# A helical minibinder against a DUF4440 protein

The target is a DUF4440 domain-containing protein from Betaproteobacteria. Its site spans a stretch of strands, an adjoining helix and nearby loops, which a 69-residue minibinder meets with two helices and its N-terminal loop.

Target sequence: MPMNLDPDLTAAVRHLIDSGCHYRMEALAACYAPDLRIVMVSENGETLTFDYAQNLAFFQSLKDAGAAPLNTAVIFNHAEAHEGIGYVSATRRMDLGQGEKRIVFTLMLRHDGARWQVFREHAVITGAASLLSKGNP

Starting binder: SESAYLSPYFLDNILARIARGAKNKRDEGDLTSEEADAAATKAVRHLFKYYSSDVSVEEAIEMAKKKLQ

The two are predicted to dock like this:
Amino acid sequence: MPMNLDPDLTAAVRHLIDSGCHYRMEALAACYAPDLRIVMVSENGETLTFDYAQNLAFFQSLKDAGAAPLNTAVIFNHAEAHEGIGYVSATRRMDLGQGEKRIVFTLMLRHDGARWQVFREHAVITGAASLLSKGNP
Amino acid sequence: SESAYLSPYFLDNILARIARGAKNKRDEGDLTSEEADAAATKAVRHLFKYYSSDVSVEEAIEMAKKKLQ
């Protein structure tokens, strides 16, 4: 049973997802803290680390190319708030360019008195068949 | 020091996504082929203001245009 999902956190993350997937750049920018750090890990273990401006540049590049809205579906695994710090685990399925992948996101959010903003994100691309066949232990 | 490095894996994924966007607009009739090439070019140039790669921006543009075909 899914259960200890803080509703303000899940609403904030849904707003972030909707904003990014539809390339609403001003809304998206407000969902992140200026000290943002994102680490993305591919199914073959390669990493990409990027910050606030780089994250927005990625979405802007997709918007400039006329990309269709991204898949907004999300399953929340955990959402816990304590004294202005949020901790969210969410699973999404989306196509990063080479077909649909399952991606598990860990998000750390900070409430500044007005809104929740993501300041740390760890995203793991899970290609289960790929991982088993590509020499992972 | 502030640039995010795009490995060949991540670069290929991002270029494919950019190309798909421009290709879809062309196929829907919203852009001509020339306009789709220009949109992909603009997107790659913007990306390379913030990211680094083993290939030049001009090489990355040509890779994206190839994916449009």

All structures and binding effects here are computed, not measured. Each mutant is made from, and compared with, the best design so far, and edited residues always belong to the binder.

## Around the target's helix and strands

The first mutant has tyrosine in place of Ala4 and valine in place of Gly21, and predicted affinity decreases sharply. Ala4 rests on target Gln54, while Gly21, in the first helix, grazes target Ala65, Gly66 and Ala67. The mutant cannot be placed reliably, so crowding at either position is only a guess.

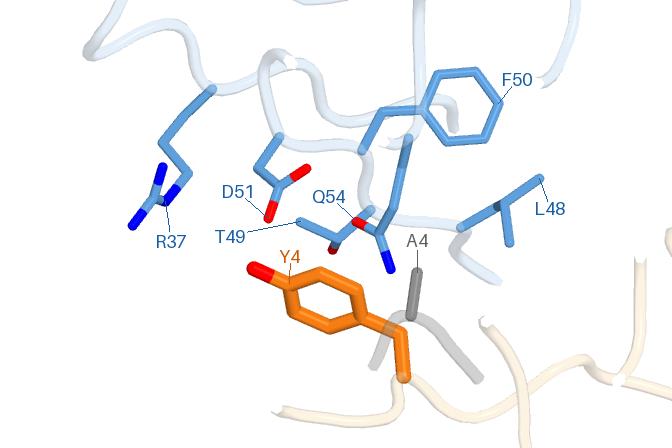
Tyrosine (orange) in place of Ala4 (gray), with target residues in blue, including Phe50 and Gln54. These views use one predicted model apiece and draw its polar contacts as dashes; some don't hold up in repeat predictions, and the text doesn't count them.

With leucine in place of Ala39, in the second helix, predicted affinity decreases. Alanine only brushes target Asp64 and Ala65, whereas leucine presses against both, and binder Leu47 now leans on target Ser61. These added contacts do not explain the decline.

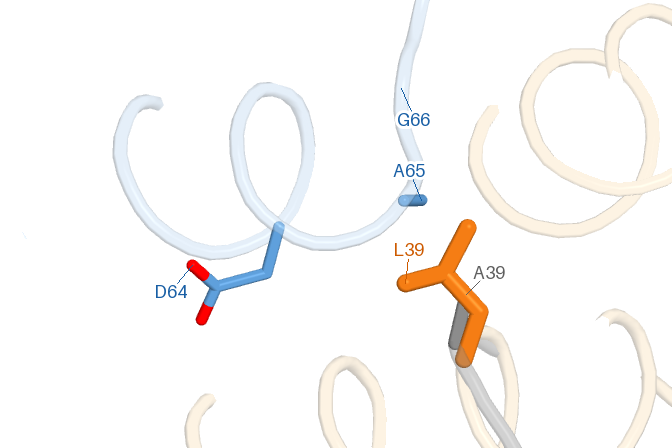
Leucine in place of Ala39, beside target Asp64, Ala65 and Gly66.

Valine in place of Tyr50 brings a large decrease in predicted affinity. From the end of the second helix, tyrosine covers target Ala53, Gln54 and Ala57. Valine keeps the backbone hydrogen bond but reaches only target Gln54, and binder Ala43 loses target Ala65. A short, branched side chain probably cannot cover this helical face as a ring does.

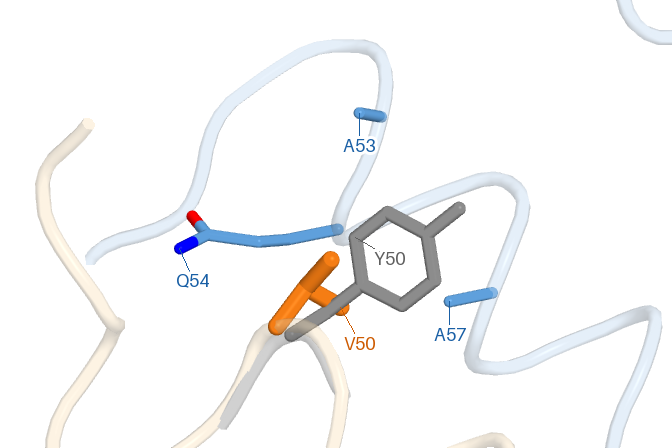
Valine in place of Tyr50, facing target Ala53, Gln54 and Ala57.

Leucine in place of Phe10 comes with glutamine in place of Ala43, and predicted affinity decreases steeply. Phe10 spreads over the target's strands, including Met40 and Leu48, and Ala43 sits against target Ser61 and Ala65. No dependable pose emerges. The lost ring, the added bulk or both could be responsible.

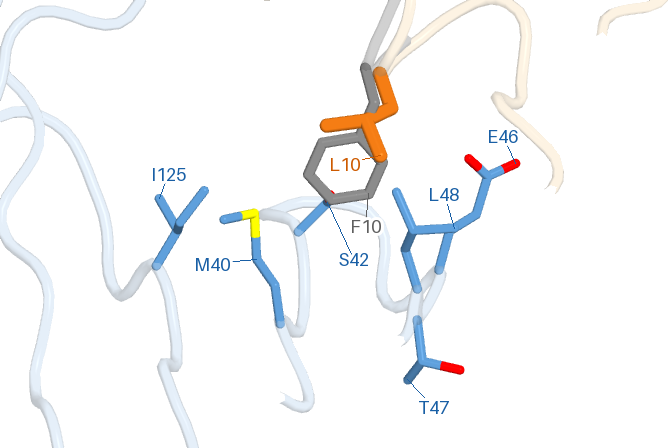
Leucine in place of Phe10, with target residues including Met40, Glu46 and Leu48.

Serine in place of Glu2 leaves predicted affinity essentially unchanged. Glutamate lies near the similarly charged target Asp51, while serine just skims target Gln54. Any repulsion relieved seems minor, perhaps because the chain end is mobile.

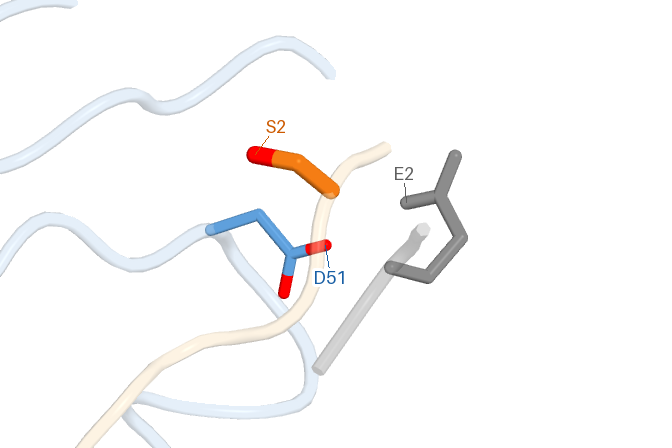
Serine in place of Glu2, near target Asp51.

With tyrosine in place of Gly21 and leucine in place of Ala22, predicted affinity decreases greatly. The first helix passes close to the target here, with Gly21 beside target Gly66 and a hydrogen bond joining the backbones of Ala22 and target Ala65. Large side chains may prevent that approach, but the mutant has no trustworthy pose to confirm it.

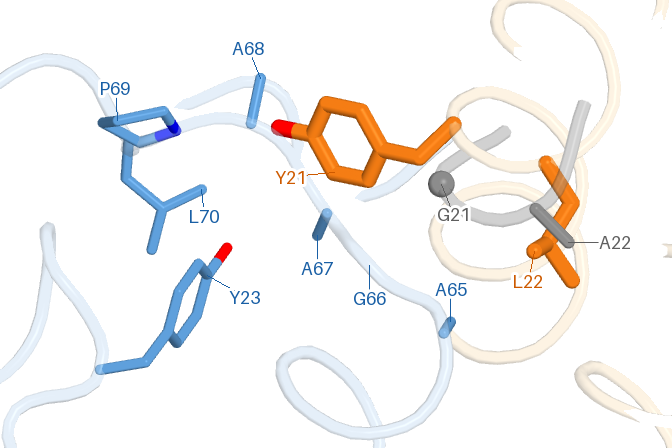
Tyrosine in place of Gly21 and leucine in place of Ala22, along target residues Ala65 to Leu70.

Leucine in place of Ala4, on its own, decreases predicted affinity sharply. It reaches beyond alanine's partner, target Gln54, to target Leu48, Thr49 and Phe50. Meanwhile, binder Asn13 loses target Leu96, and binder Tyr50 loses its backbone hydrogen bond to target Gln54. The extra bulk may shift how the whole binder sits.

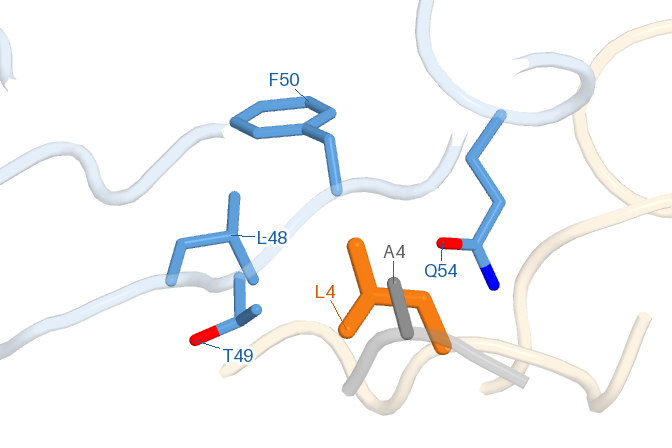
Leucine in place of Ala4, with target Leu48, Thr49, Phe50 and Gln54.

Tyrosine in place of Leu31, in the loop between the two helices, increases predicted affinity, and the edit is carried forward. Leucine has no consistent partner, whereas tyrosine lightly touches target Asp64, Ala65 and Gly66. Binder Leu47 also settles on target Ser61, though it does that in the Ala39 mutant too. The ring may steady the loop, but such faint contacts explain little.

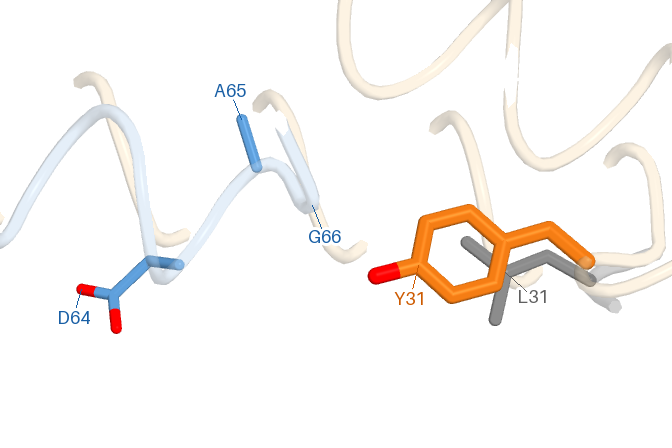
Tyrosine in place of Leu31, near target Asp64, Ala65 and Gly66.

## The binder loops beside target Gln54

On this new background, methionine in place of Glu2 makes no appreciable difference to predicted affinity. Both residues make a backbone hydrogen bond to target Gln54, which apparently does not depend on the side chain at this position.

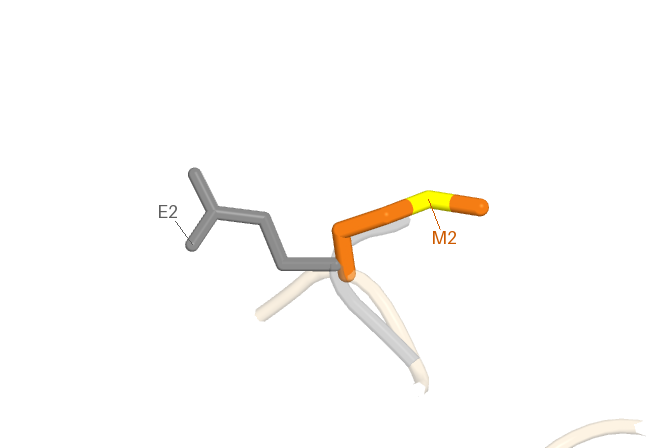
Methionine in place of Glu2, with no target residue near enough to be drawn.

The next mutant has valine in place of Ser3 and tryptophan in place of Tyr51. Predicted affinity holds level. Valine, like serine, hardly meets target Gln54. Tryptophan preserves tyrosine's packing and hydrogen bond there and adds target Leu48 and Phe50, but binder Leu47 slips off target Ser61. The gains and losses may cancel.

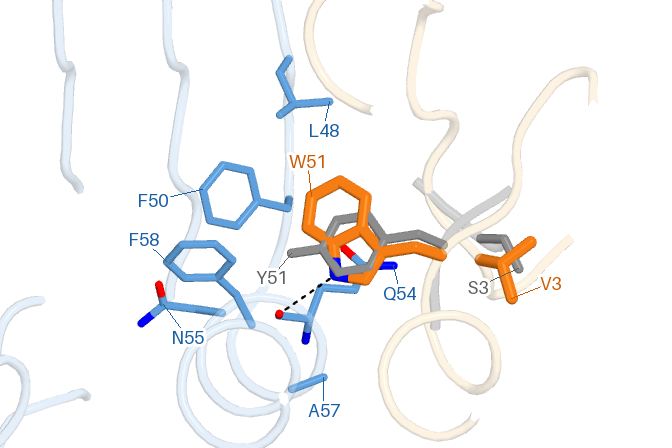
Tryptophan in place of Tyr51 and valine in place of Ser3, with target residues including Leu48, Phe50 and Gln54.

## The first helix and the loop around target Leu96

Given lysine in place of Ser3 and asparagine in place of Ala16, predicted affinity increases, and both edits are kept. Lysine remains in glancing contact with target Gln54. Asparagine retains alanine's contact with target Gly97 and adds a hydrogen bond to its backbone, a natural partner for an amide. Elsewhere, binder Ala43 and Leu47 gain backbone hydrogen bonds to target Ser61, while binder Tyr50 loses one to target Gln54. Neither edit is tested alone, so the credit belongs to the pair.

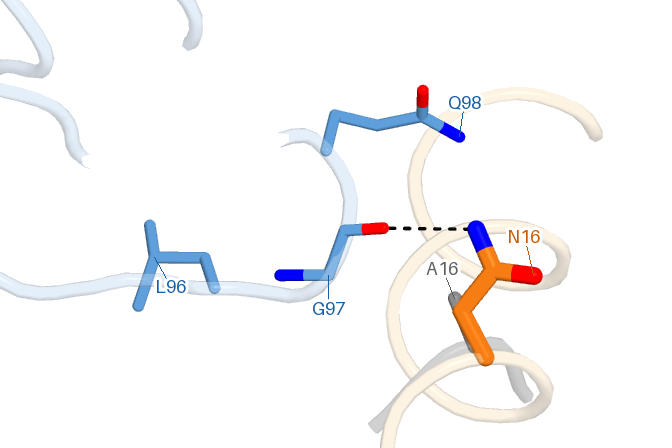
Asparagine in place of Ala16, beside target Leu96, Gly97 and Gln98.

Leucine in place of Asn13, together with phenylalanine in place of Ile14, leaves predicted affinity about the same. Leucine keeps target Leu96 and trades target Gly97 for Gln98, while phenylalanine keeps target Phe58 and adds target Leu48. Possibly offsetting this, binder Tyr9 lets go of target Glu43 and Glu46, and binder Ile18 of target Ala65.

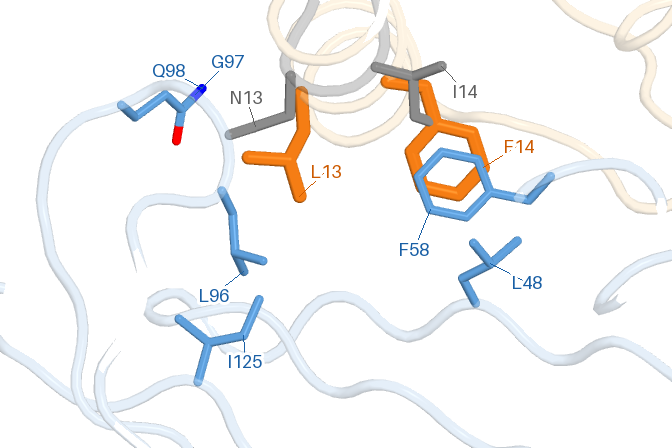
Leucine in place of Asn13 and phenylalanine in place of Ile14, with target residues including Leu48, Phe58 and Leu96.

With proline in place of Arg17, predicted affinity scarcely moves. Arginine lies against target Phe58, Leu62, Leu96 and Gly97, and proline holds only the leucines. Since proline also tends to strain a helix, the tie suggests some compensation, perhaps from removing a charge from a hydrophobic patch.

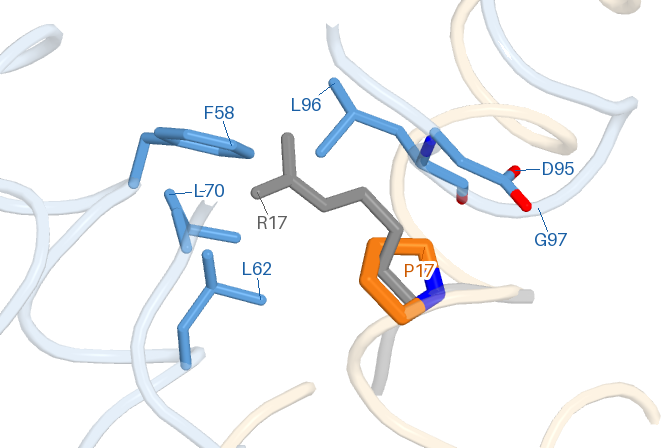
Proline in place of Arg17, with target residues including Phe58, Leu62 and Leu96.

## The edges and centre of the interface

Arginine in place of Tyr9 and serine in place of Leu47 produce a large decrease in predicted affinity. Tyrosine lies on target Ser42 and Glu46 and hydrogen bonds to target Glu43; arginine offers only a salt bridge to the latter. Serine hydrogen bonds to target Ser61 but lacks leucine's packing there. Polar contacts, which compete with water, may not repay the lost packing, though the two edits cannot be separated.

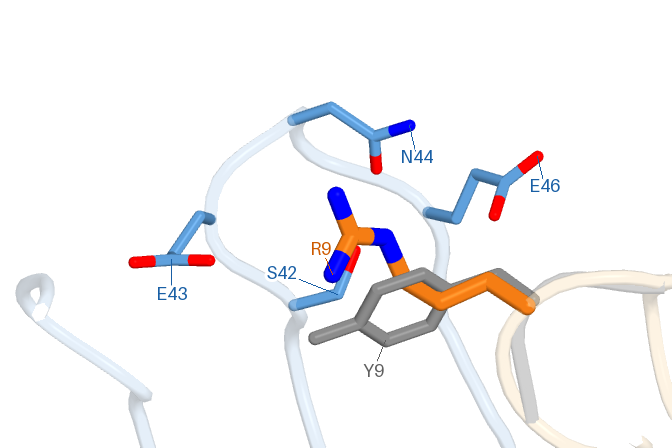
Arginine in place of Tyr9, with target Ser42, Glu43, Asn44 and Glu46.

Valine in place of Glu2 keeps predicted affinity steady. The backbone hydrogen bond to target Gln54 persists, and as with serine and methionine, the side chain appears to matter little.

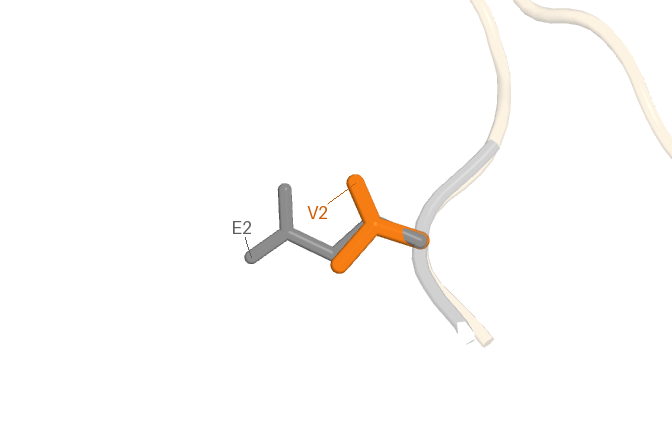
Valine in place of Glu2, with no target residue within drawing distance.

When serine in place of Ala4 accompanies tryptophan in place of Tyr50, predicted affinity decreases. Serine exchanges packing on target Phe50 and Gln54 for hydrogen bonding to target Thr49. Tryptophan covers the same residues as tyrosine and adds a backbone hydrogen bond to target Gln54. Contacts also shift farther away, with binder Lys42 leaving target Asp64, so either edit may be reseating the binder unfavorably.

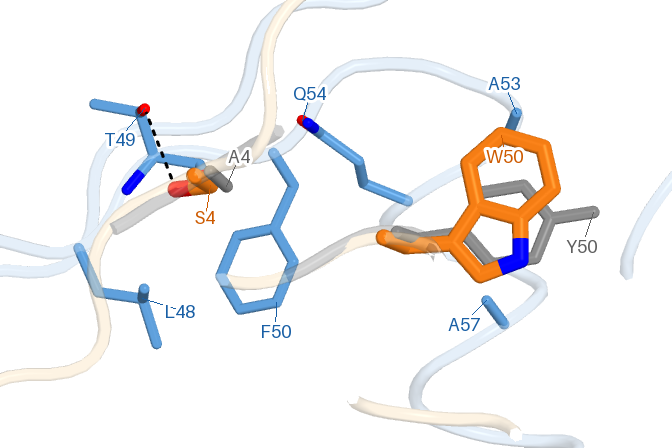
Tryptophan in place of Tyr50 and serine in place of Ala4, with target residues including Thr49, Gln54 and Ala57.

Methionine in place of Arg17 increases predicted affinity, giving a new best design so far. It gives up target Gly97 but keeps target Phe58, Leu62 and Leu96, a hydrophobic patch that should suit a flexible, uncharged chain. Proline also removes the charge but misses target Phe58, which may be why it only ties. Nearby, binder Arg20 gains a hydrogen bond to the backbone of target Asp95, and binder Asn13 gains one to target Gln98.

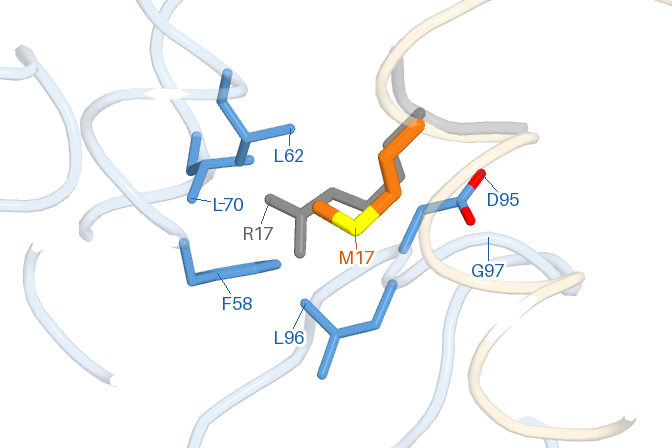
Methionine in place of Arg17, with target residues including Phe58, Leu62, Asp95 and Leu96.

With isoleucine in place of Phe10 and methionine in place of Lys25, predicted affinity is little changed. Methionine touches target Gly66 as lysine does. Isoleucine keeps target Leu48 but loses target Met40, Glu46 and Thr47. New contacts from binder Tyr9 to target Asn44 and from binder Tyr51 to target Leu48 may make up the difference.

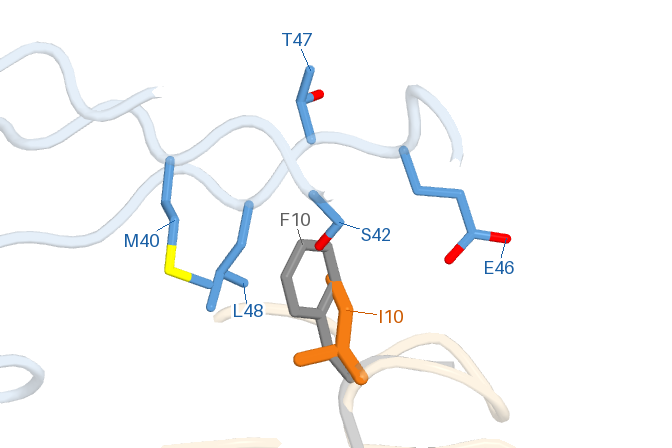
Isoleucine in place of Phe10, with target residues including Met40, Thr47 and Leu48.

## The interface as a whole

The best design overall carries lysine in place of Ser3, asparagine in place of Ala16, methionine in place of Arg17 and tyrosine in place of Leu31. Predicted affinity increases greatly over the start, and the interface is modelled with confidence.

Final binder: SEKAYLSPYFLDNILNMIARGAKNKRDEGDYTSEEADAAATKAVRHLFKYYSSDVSVEEAIEMAKKKLQ

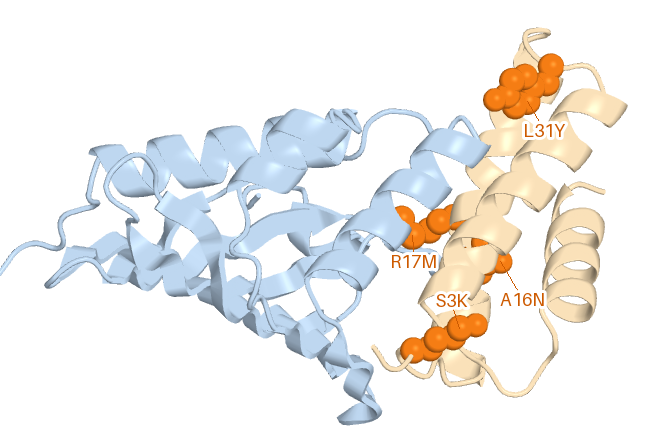
The final complex, with the target pale blue, the binder pale orange and side chains that differ from the start as orange spheres.

The predictions favor a binder that covers target Phe58, Leu62 and Leu96 with nonpolar side chains, here Ile14 and especially Met17. Around these, binder Asp12, Asn13, Asn16 and Arg20 supply polar partners for the target loop from Asp95 to Gln98. The target's helix is well served by tyrosine at binder position 50, with an aromatic at 51 and another tyrosine at 31. Over the strands, binder Tyr9 and a hydrophobic residue at 10 provide the packing, although the latter need not be aromatic. Binder position 2 tolerates varied side chains.

The predictions also favor small residues where the chains come close: alanine at binder positions 4 and 39 and, on the weaker evidence of paired edits, Gly21, Ala22 and Ala43. They argue against adding bulk there, even when it brings more contacts, and against shrinking binder Tyr50. More tentatively, they discourage trading established packing for hydrogen bonds or salt bridges.